Side-chain replacements in a nanobody against a DUF1637 protein

The target is a DUF1637 domain-containing protein from Bacillota, possibly a single domain of it: MLGIVKNEIGPIFEGENYKVVKKSASKGDNIPVHNHPGEDIIFSLIKGNVMVHLNEREDYNLRQGDVLNFNGENTISIDFIEDSEIVIVLVKNK

The starting nanobody is: QVQLQESGGGLVQPGGSLRLSCAASGTPLSRYLLGWYRQAPGKERELVASIAPDGRTHYAESVEGRFTISRDNVKNTLYLQMNSLKPEDTAMYYCRDIIFDSWGQGTQVTVSS

Computed backbone of the complex, before any changes:
Amino acid sequence: MLGIVKNEIGPIFEGENYKVVKKSASKGDNIPVHNHPGEDIIFSLIKGNVMVHLNEREDYNLRQGDVLNFNGENTISIDFIEDSEIVIVLVKNK
Amino acid sequence: QVQLQESGGGLVQPGGSLRLSCAASGTPLSRYLLGWYRQAPGKERELVASIAPDGRTHYAESVEGRFTISRDNVKNTLYLQMNSLKPEDTAMYYCRDIIFDSWGQGTQVTVSS
């Protein structure tokens, strides 16, 4: 088969230069401030509503269907405004 | 995917100290947002402390000043130093790769006289 379909929560794909993780979180949950050195981040909101904080200074309210791209050297934190599902793709810079 | 195994829990009197360890295999811990969580009887799991790849740490207000999260990248091990323990610190403690949702099996900490 040429393609693989996955929809599970957790790590779903890992290639040589990328990783894909699907996360589910409840209203009021938070992911603390962190970064992803050496990687570009593609953050897709599948369902729900989240507030993303980049470098603790830029705020992005994401709604269903929004995709956010940023350089992983920047810090990120996430507040889950509603029960949400997200897909994160981490791509090595080089 | 990283595999995580906690150790170091036990029974201790109030005011005592414990050091929890979380051994990792499969991948270097230095790349991940890592955390210690705890779950007291009848309560939800809560984040106690986290450490980011750049070394930035975060602590729950209830433990700040008493607990210290750290990691040893050579031993590929995450630690939680717990000082001035109180009965309300009694819980099952878990280490977690926060982004990729890998959890250890847990280690019990009981603080009682």

Numbering is sequential along each chain, with no antibody scheme. The nanobody's CDR3 lies against the target's strands: Ile98 and Ile99 form backbone hydrogen bonds to target Lys23, Asp101 makes a salt bridge with that lysine, and Phe100 rests on target Pro11, Lys19, Val21 and Leu90. CDR1 and CDR2 meet a target loop around Val33 and His34.

All structures and binding changes here are computed, and none is measured in the lab. Each step modifies the baseline, the best design so far.

Our model estimates that Leu33Pro + Ile98Met + Ile99Ala greatly boosts binding. In CDR1, Pro33 keeps leucine's contact with target His34 and adds target Pro32. In CDR3, Met98 reaches target Ile31 and Pro32, while the smaller Ala99 gives up Ile31; both backbone bonds to Lys23 survive. Flexible methionine may fill space that alanine frees, and proline may stiffen CDR1, though their contributions cannot be separated. This becomes the baseline.

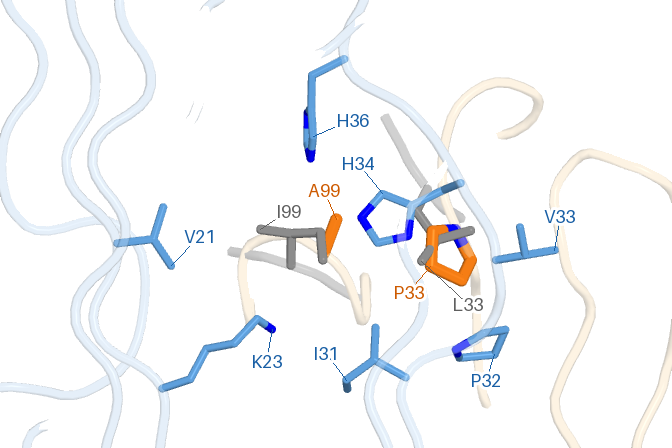
Ile99Ala and Leu33Pro near target Lys23 and Ile31 to His34, with old side chains gray, new ones orange and target residues blue. Throughout, dashed lines are the polar contacts of just the one model drawn; the description keeps to bonds found in a majority of the models.

Binding is next evaluated for Arg31His + Ala52Val + Pro53Ser, which is predicted to hurt it badly. In the baseline, CDR1's Arg31 leans on target Pro37, while in CDR2 Ala52 grazes target Pro32 and Val33 and Pro53 meets His34. The variant has no reliable placement, so the cause is unclear, although branched valine might crowd the target loop. The baseline stays.

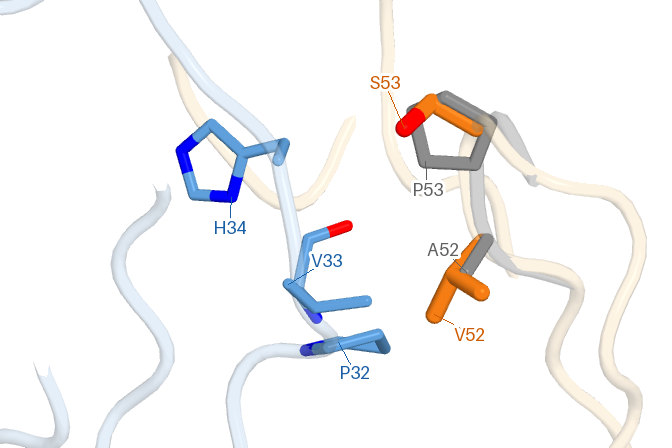
Pro53Ser and Ala52Val overlaid on the baseline pose, beside target Pro32, Val33 and His34.

Predicted binding under Pro33Leu + Ala52Gln is severely impaired, and the model cannot dock the variant with confidence. Leucine, the starting residue, replaces the ring that sits on target Pro32 and His34, while glutamine adds polar bulk next to the same loop. Either could disturb the fit, and neither is kept.

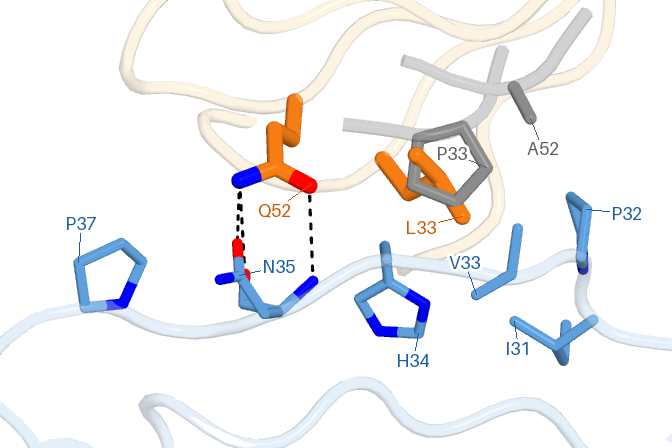
Pro33Leu and Ala52Gln beside target Ile31 to Asn35 and Pro37.

Next comes Ser50Trp + Pro53Phe + Ala99Pro, and predicted affinity worsens. In CDR2, Trp50 turns serine's glancing touch on target Pro32 into packing and hydrogen-bonds to target Asn30, while Phe53 covers target Val33 as well as His34. Pro99 keeps alanine's contacts. These gains do not explain the decline, and the baseline is unchanged.

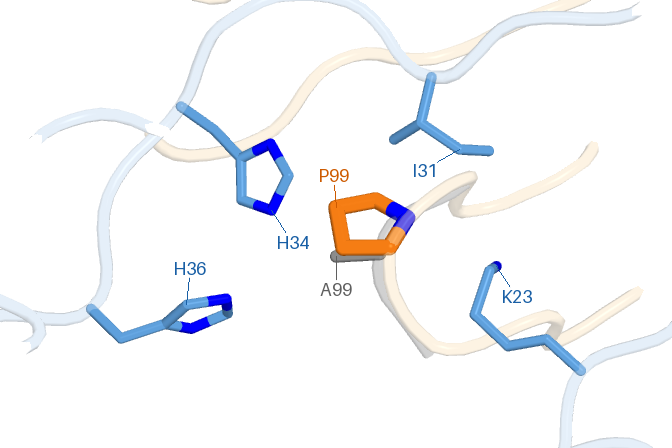
Ala99Pro with target Lys23, Ile31, His34 and His36.

A look at Pro33Trp + Asp101Leu suggests much weaker binding in the model, with no dependable pose. Tryptophan is far bulkier than the proline against target Pro32 and His34, and leucine cannot replace aspartate's salt bridge to target Lys23. Crowding and lost charge pairing are both plausible causes. The pair is dropped.

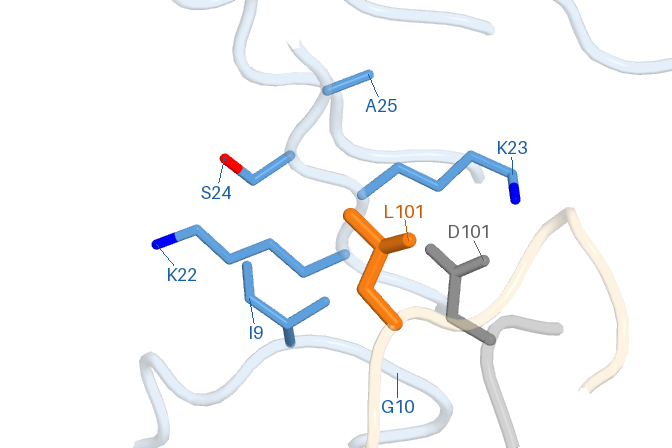
Asp101Leu overlaid on the baseline pose, near target Ile9, Gly10 and Lys22 to Ala25.

Our model estimates that Pro53Arg + Met98Ile sharply diminishes binding, leaving the pose uncertain. Arginine puts a long, charged chain where proline meets target His34. Isoleucine returns to position 98, where it originally lacked methionine's packing on target Ile31 and Pro32, so reach may matter here. We retain the baseline.

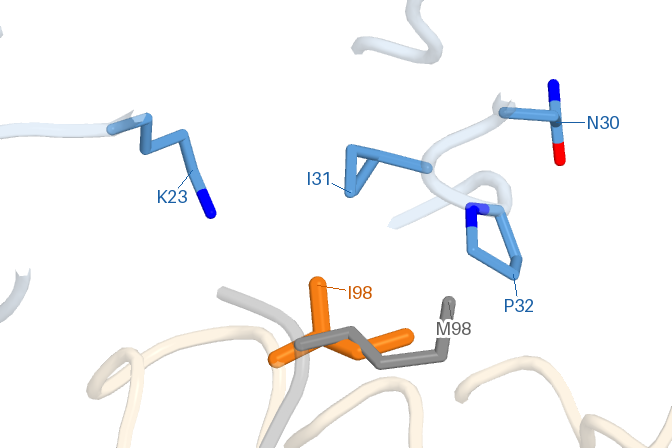
Met98Ile overlaid on the baseline pose, with target Lys23, Asn30, Ile31 and Pro32.

We then evaluate Ser50Lys + Asp101Tyr, which is predicted to hurt binding greatly. Lys50 gains hydrogen bonds to target Asn30 and packs against Pro32. Tyr101 spreads over target Ile9, Lys23 and Ile31, but the salt bridge is gone. The added contacts apparently cannot make up for that charge pair, though Lys50 may carry its own cost. Both are discarded.

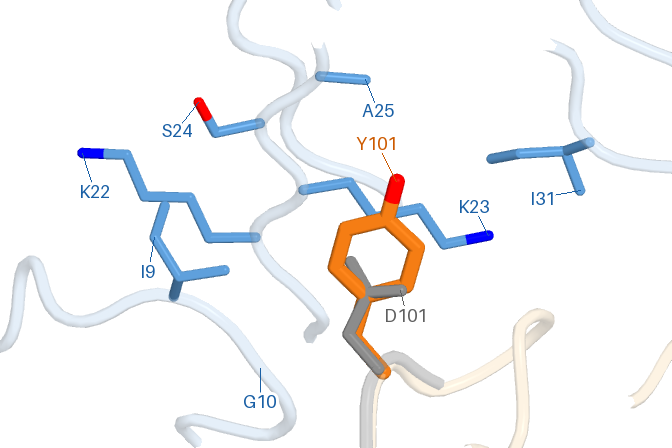
Asp101Tyr among target Ile9, Lys23 and Ile31.

Modelled binding under Pro33Gly + Ser102Gly is heavily impaired, and no convincing complex emerges. Gly33 has no side chain to lay on target Pro32 and His34, and Gly102 removes a serine that only brushes target Pro11. Glycine also frees the backbone, which could loosen CDR1 and CDR3. The baseline holds.

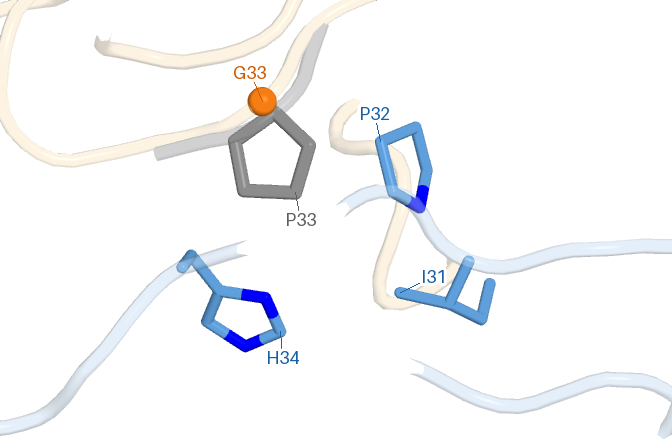
Pro33Gly overlaid on the baseline pose, facing target Ile31, Pro32 and His34.

With Pro33Ala + Phe100Ser, predicted affinity falls steeply and the nanobody's placement is unresolved. Phe100 covers target Val21, His36 and Leu90, a largely nonpolar patch that small, polar serine would probably leave exposed. Alanine also shrinks the side chain facing target Pro32 and His34. Neither is carried forward.

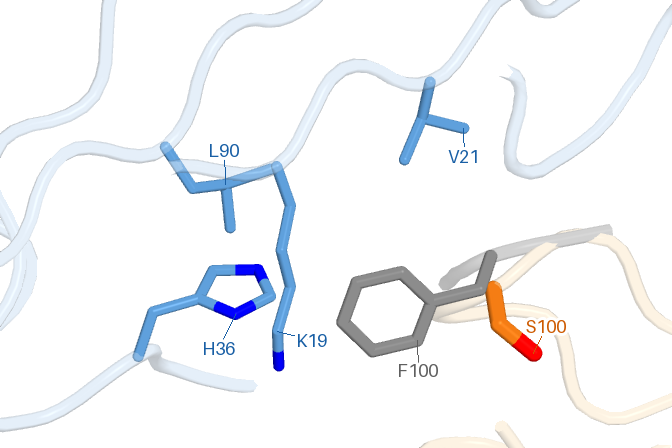
Phe100Ser overlaid on the baseline pose, with target Lys19, Val21, His36 and Leu90.

A check of Ser50Asp + Phe100Tyr suggests that it is roughly binding-neutral in the model. Asp50 sits more firmly on target Pro32 than serine does. Tyr100 stays on target His36 and Leu90, trades Val21 for Lys19 and adds a hydrogen bond to His36, while the nanobody's Tyr32 loses that histidine. Keeping an aromatic ring may preserve the fit, but with no clear gain the baseline stays.

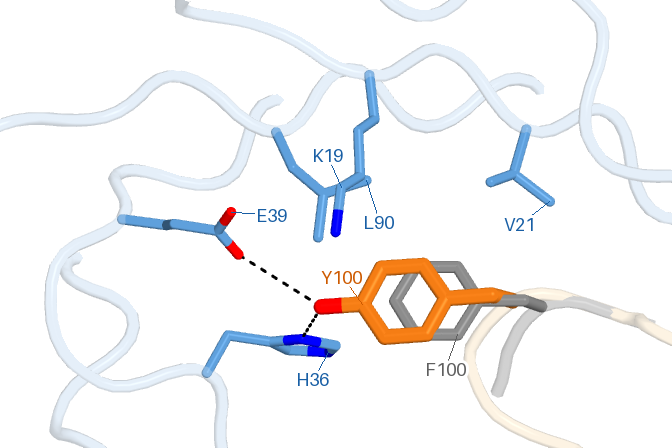
Phe100Tyr with target Lys19, Val21, His36, Glu39 and Leu90.

Our model estimates that Pro33Ser + Ala99Ser strongly diminishes binding, and it finds no trustworthy pose. Both original residues press nonpolar atoms against target His34. Hydroxyl groups there might be shielded from water without finding partners, and serine lacks proline's rigidity. The pair is set aside.

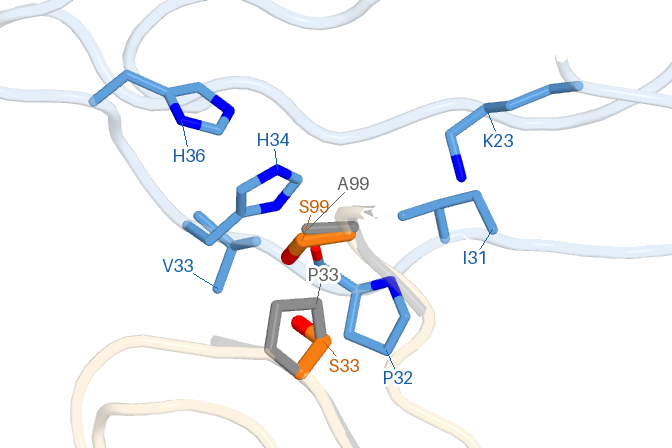
Pro33Ser and Ala99Ser overlaid on the baseline pose, near target Lys23, Pro32 and His34.

Binding is evaluated for Tyr32Leu + His58Asn, which is predicted to help. In CDR1, Leu32 gives up tyrosine's packing on target His36 and makes no lasting contact of its own. Position 58, in CDR2, has no persistent contact before or after. The contacts do not explain the gain, which may be indirect. This is the new baseline.

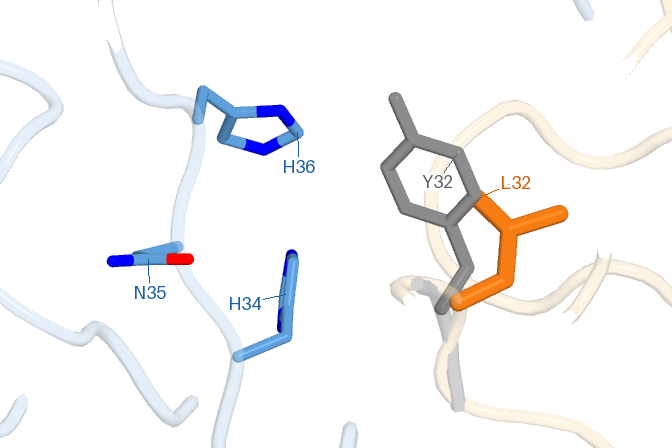
Tyr32Leu near target His34, Asn35 and His36.

Computed binding under Pro33Ser + Asp101Asn + Ser102Leu is greatly impaired, with no credible docking. Asparagine has roughly aspartate's shape but no charge to pair with target Lys23. However, the variant also loses the proline on target Pro32 and His34 and adds bulk near target Pro11, so charge is not tested alone. All three are dropped.

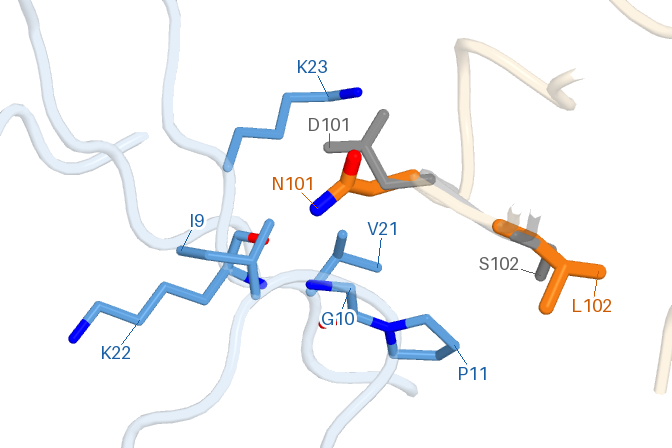
Asp101Asn and Ser102Leu overlaid on the baseline pose, near target Pro11 and Lys23.

Next is Pro53Gln + Asp101Phe, and predicted affinity worsens greatly. Gln53 stays on target His34 and gains a backbone-to-backbone hydrogen bond with Val33, plus bonds to Asn35. Phe101 lies against target Ile9, Lys23, Ser24 and Ile31, but the salt bridge disappears, as does Met98's backbone bond to Lys23. Weaker anchoring at this lysine probably outweighs the additions. The baseline remains.

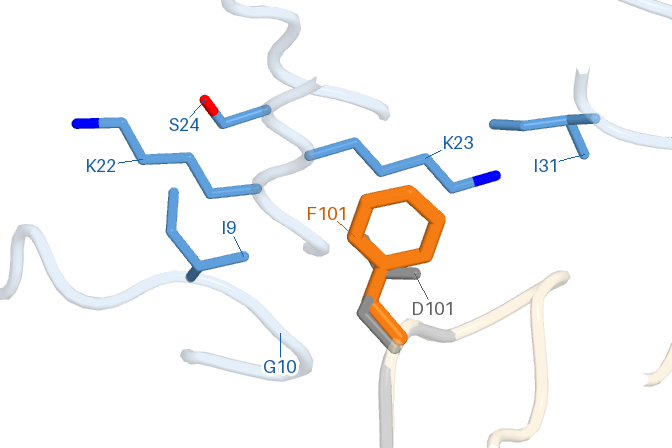
Asp101Phe among target Ile9, Lys23, Ser24 and Ile31.

A look at Pro53Gly + Ser102Tyr suggests that it helps binding in the model. Gly53 trades proline's packing on target His34 for a backbone-to-backbone hydrogen bond with target Val33. Proline has no amide hydrogen to donate, which may be why both glycine and glutamine allow this bond. Tyr102 lays its ring on target Pro11, which serine only skims and the nanobody's Gln1 now leaves. Either replacement could drive the gain, and both join the baseline.

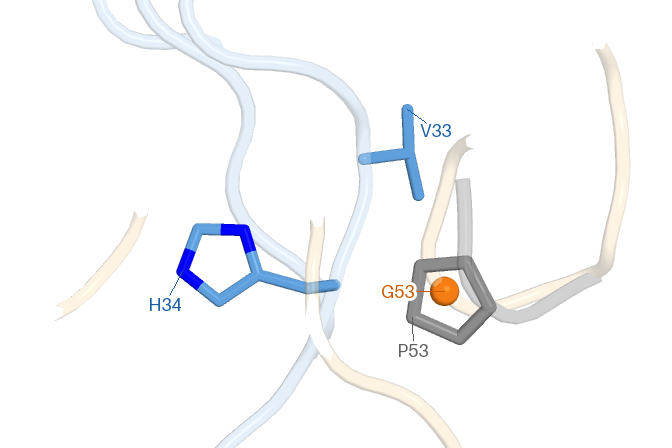
Pro53Gly beside target Val33 and His34.

Our model estimates that Pro33Asn + Tyr102Val greatly diminishes binding, and the pose becomes unreliable. Polar asparagine replaces a proline that now nestles against target Ile31, Pro32 and His34, while valine offers target Pro11 less surface than tyrosine. Both contacts probably suffer, so the baseline is kept.

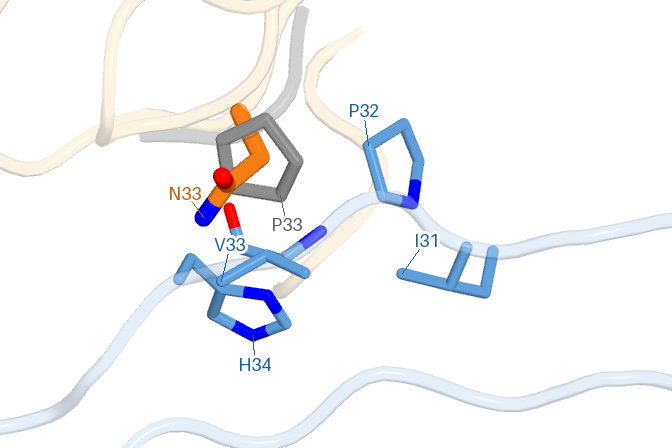
Pro33Asn overlaid on the baseline pose, facing target Ile31 to His34.

The best design overall carries Tyr32Leu + Leu33Pro + Pro53Gly + His58Asn + Ile98Met + Ile99Ala + Ser102Tyr. It has a confidently modelled interface and is predicted to bind far better than the start: QVQLQESGGGLVQPGGSLRLSCAASGTPLSRLPLGWYRQAPGKERELVASIAGDGRTNYAESVEGRFTISRDNVKNTLYLQMNSLKPEDTAMYYCRDMAFDYWGQGTQVTVSS

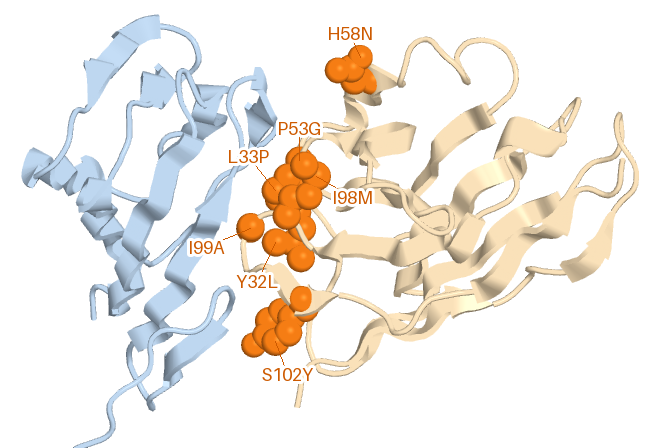
The final complex, with the target pale blue, the nanobody pale orange and side chains that differ from the start as orange spheres.

Because the replacements come in groups, the lessons for single positions are inferences. The predictions favor a CDR3 anchored on target Lys23 by backbone bonds from positions 98 and 99 and a salt bridge from Asp101. Around that anchor they favor flexible, nonpolar Met98 on target Ile31 and Pro32, small Ala99, an aromatic ring at 100 over target His36 and Leu90, and Tyr102 on target Pro11. Facing the target's loop, they favor compact, rigid Pro33 against Pro32 and His34, and Gly53 with its backbone bonded to Val33. The nanobody's Arg56 pairs with target Glu56 in both the starting and final designs, but is never varied.

The predictions argue most consistently against replacing Pro33 or removing the charge at 101, since every variant that does either fares far worse. Enlarging position 50 or 52 also accompanies losses. On this target, extra contacts alone do not ensure better predicted binding.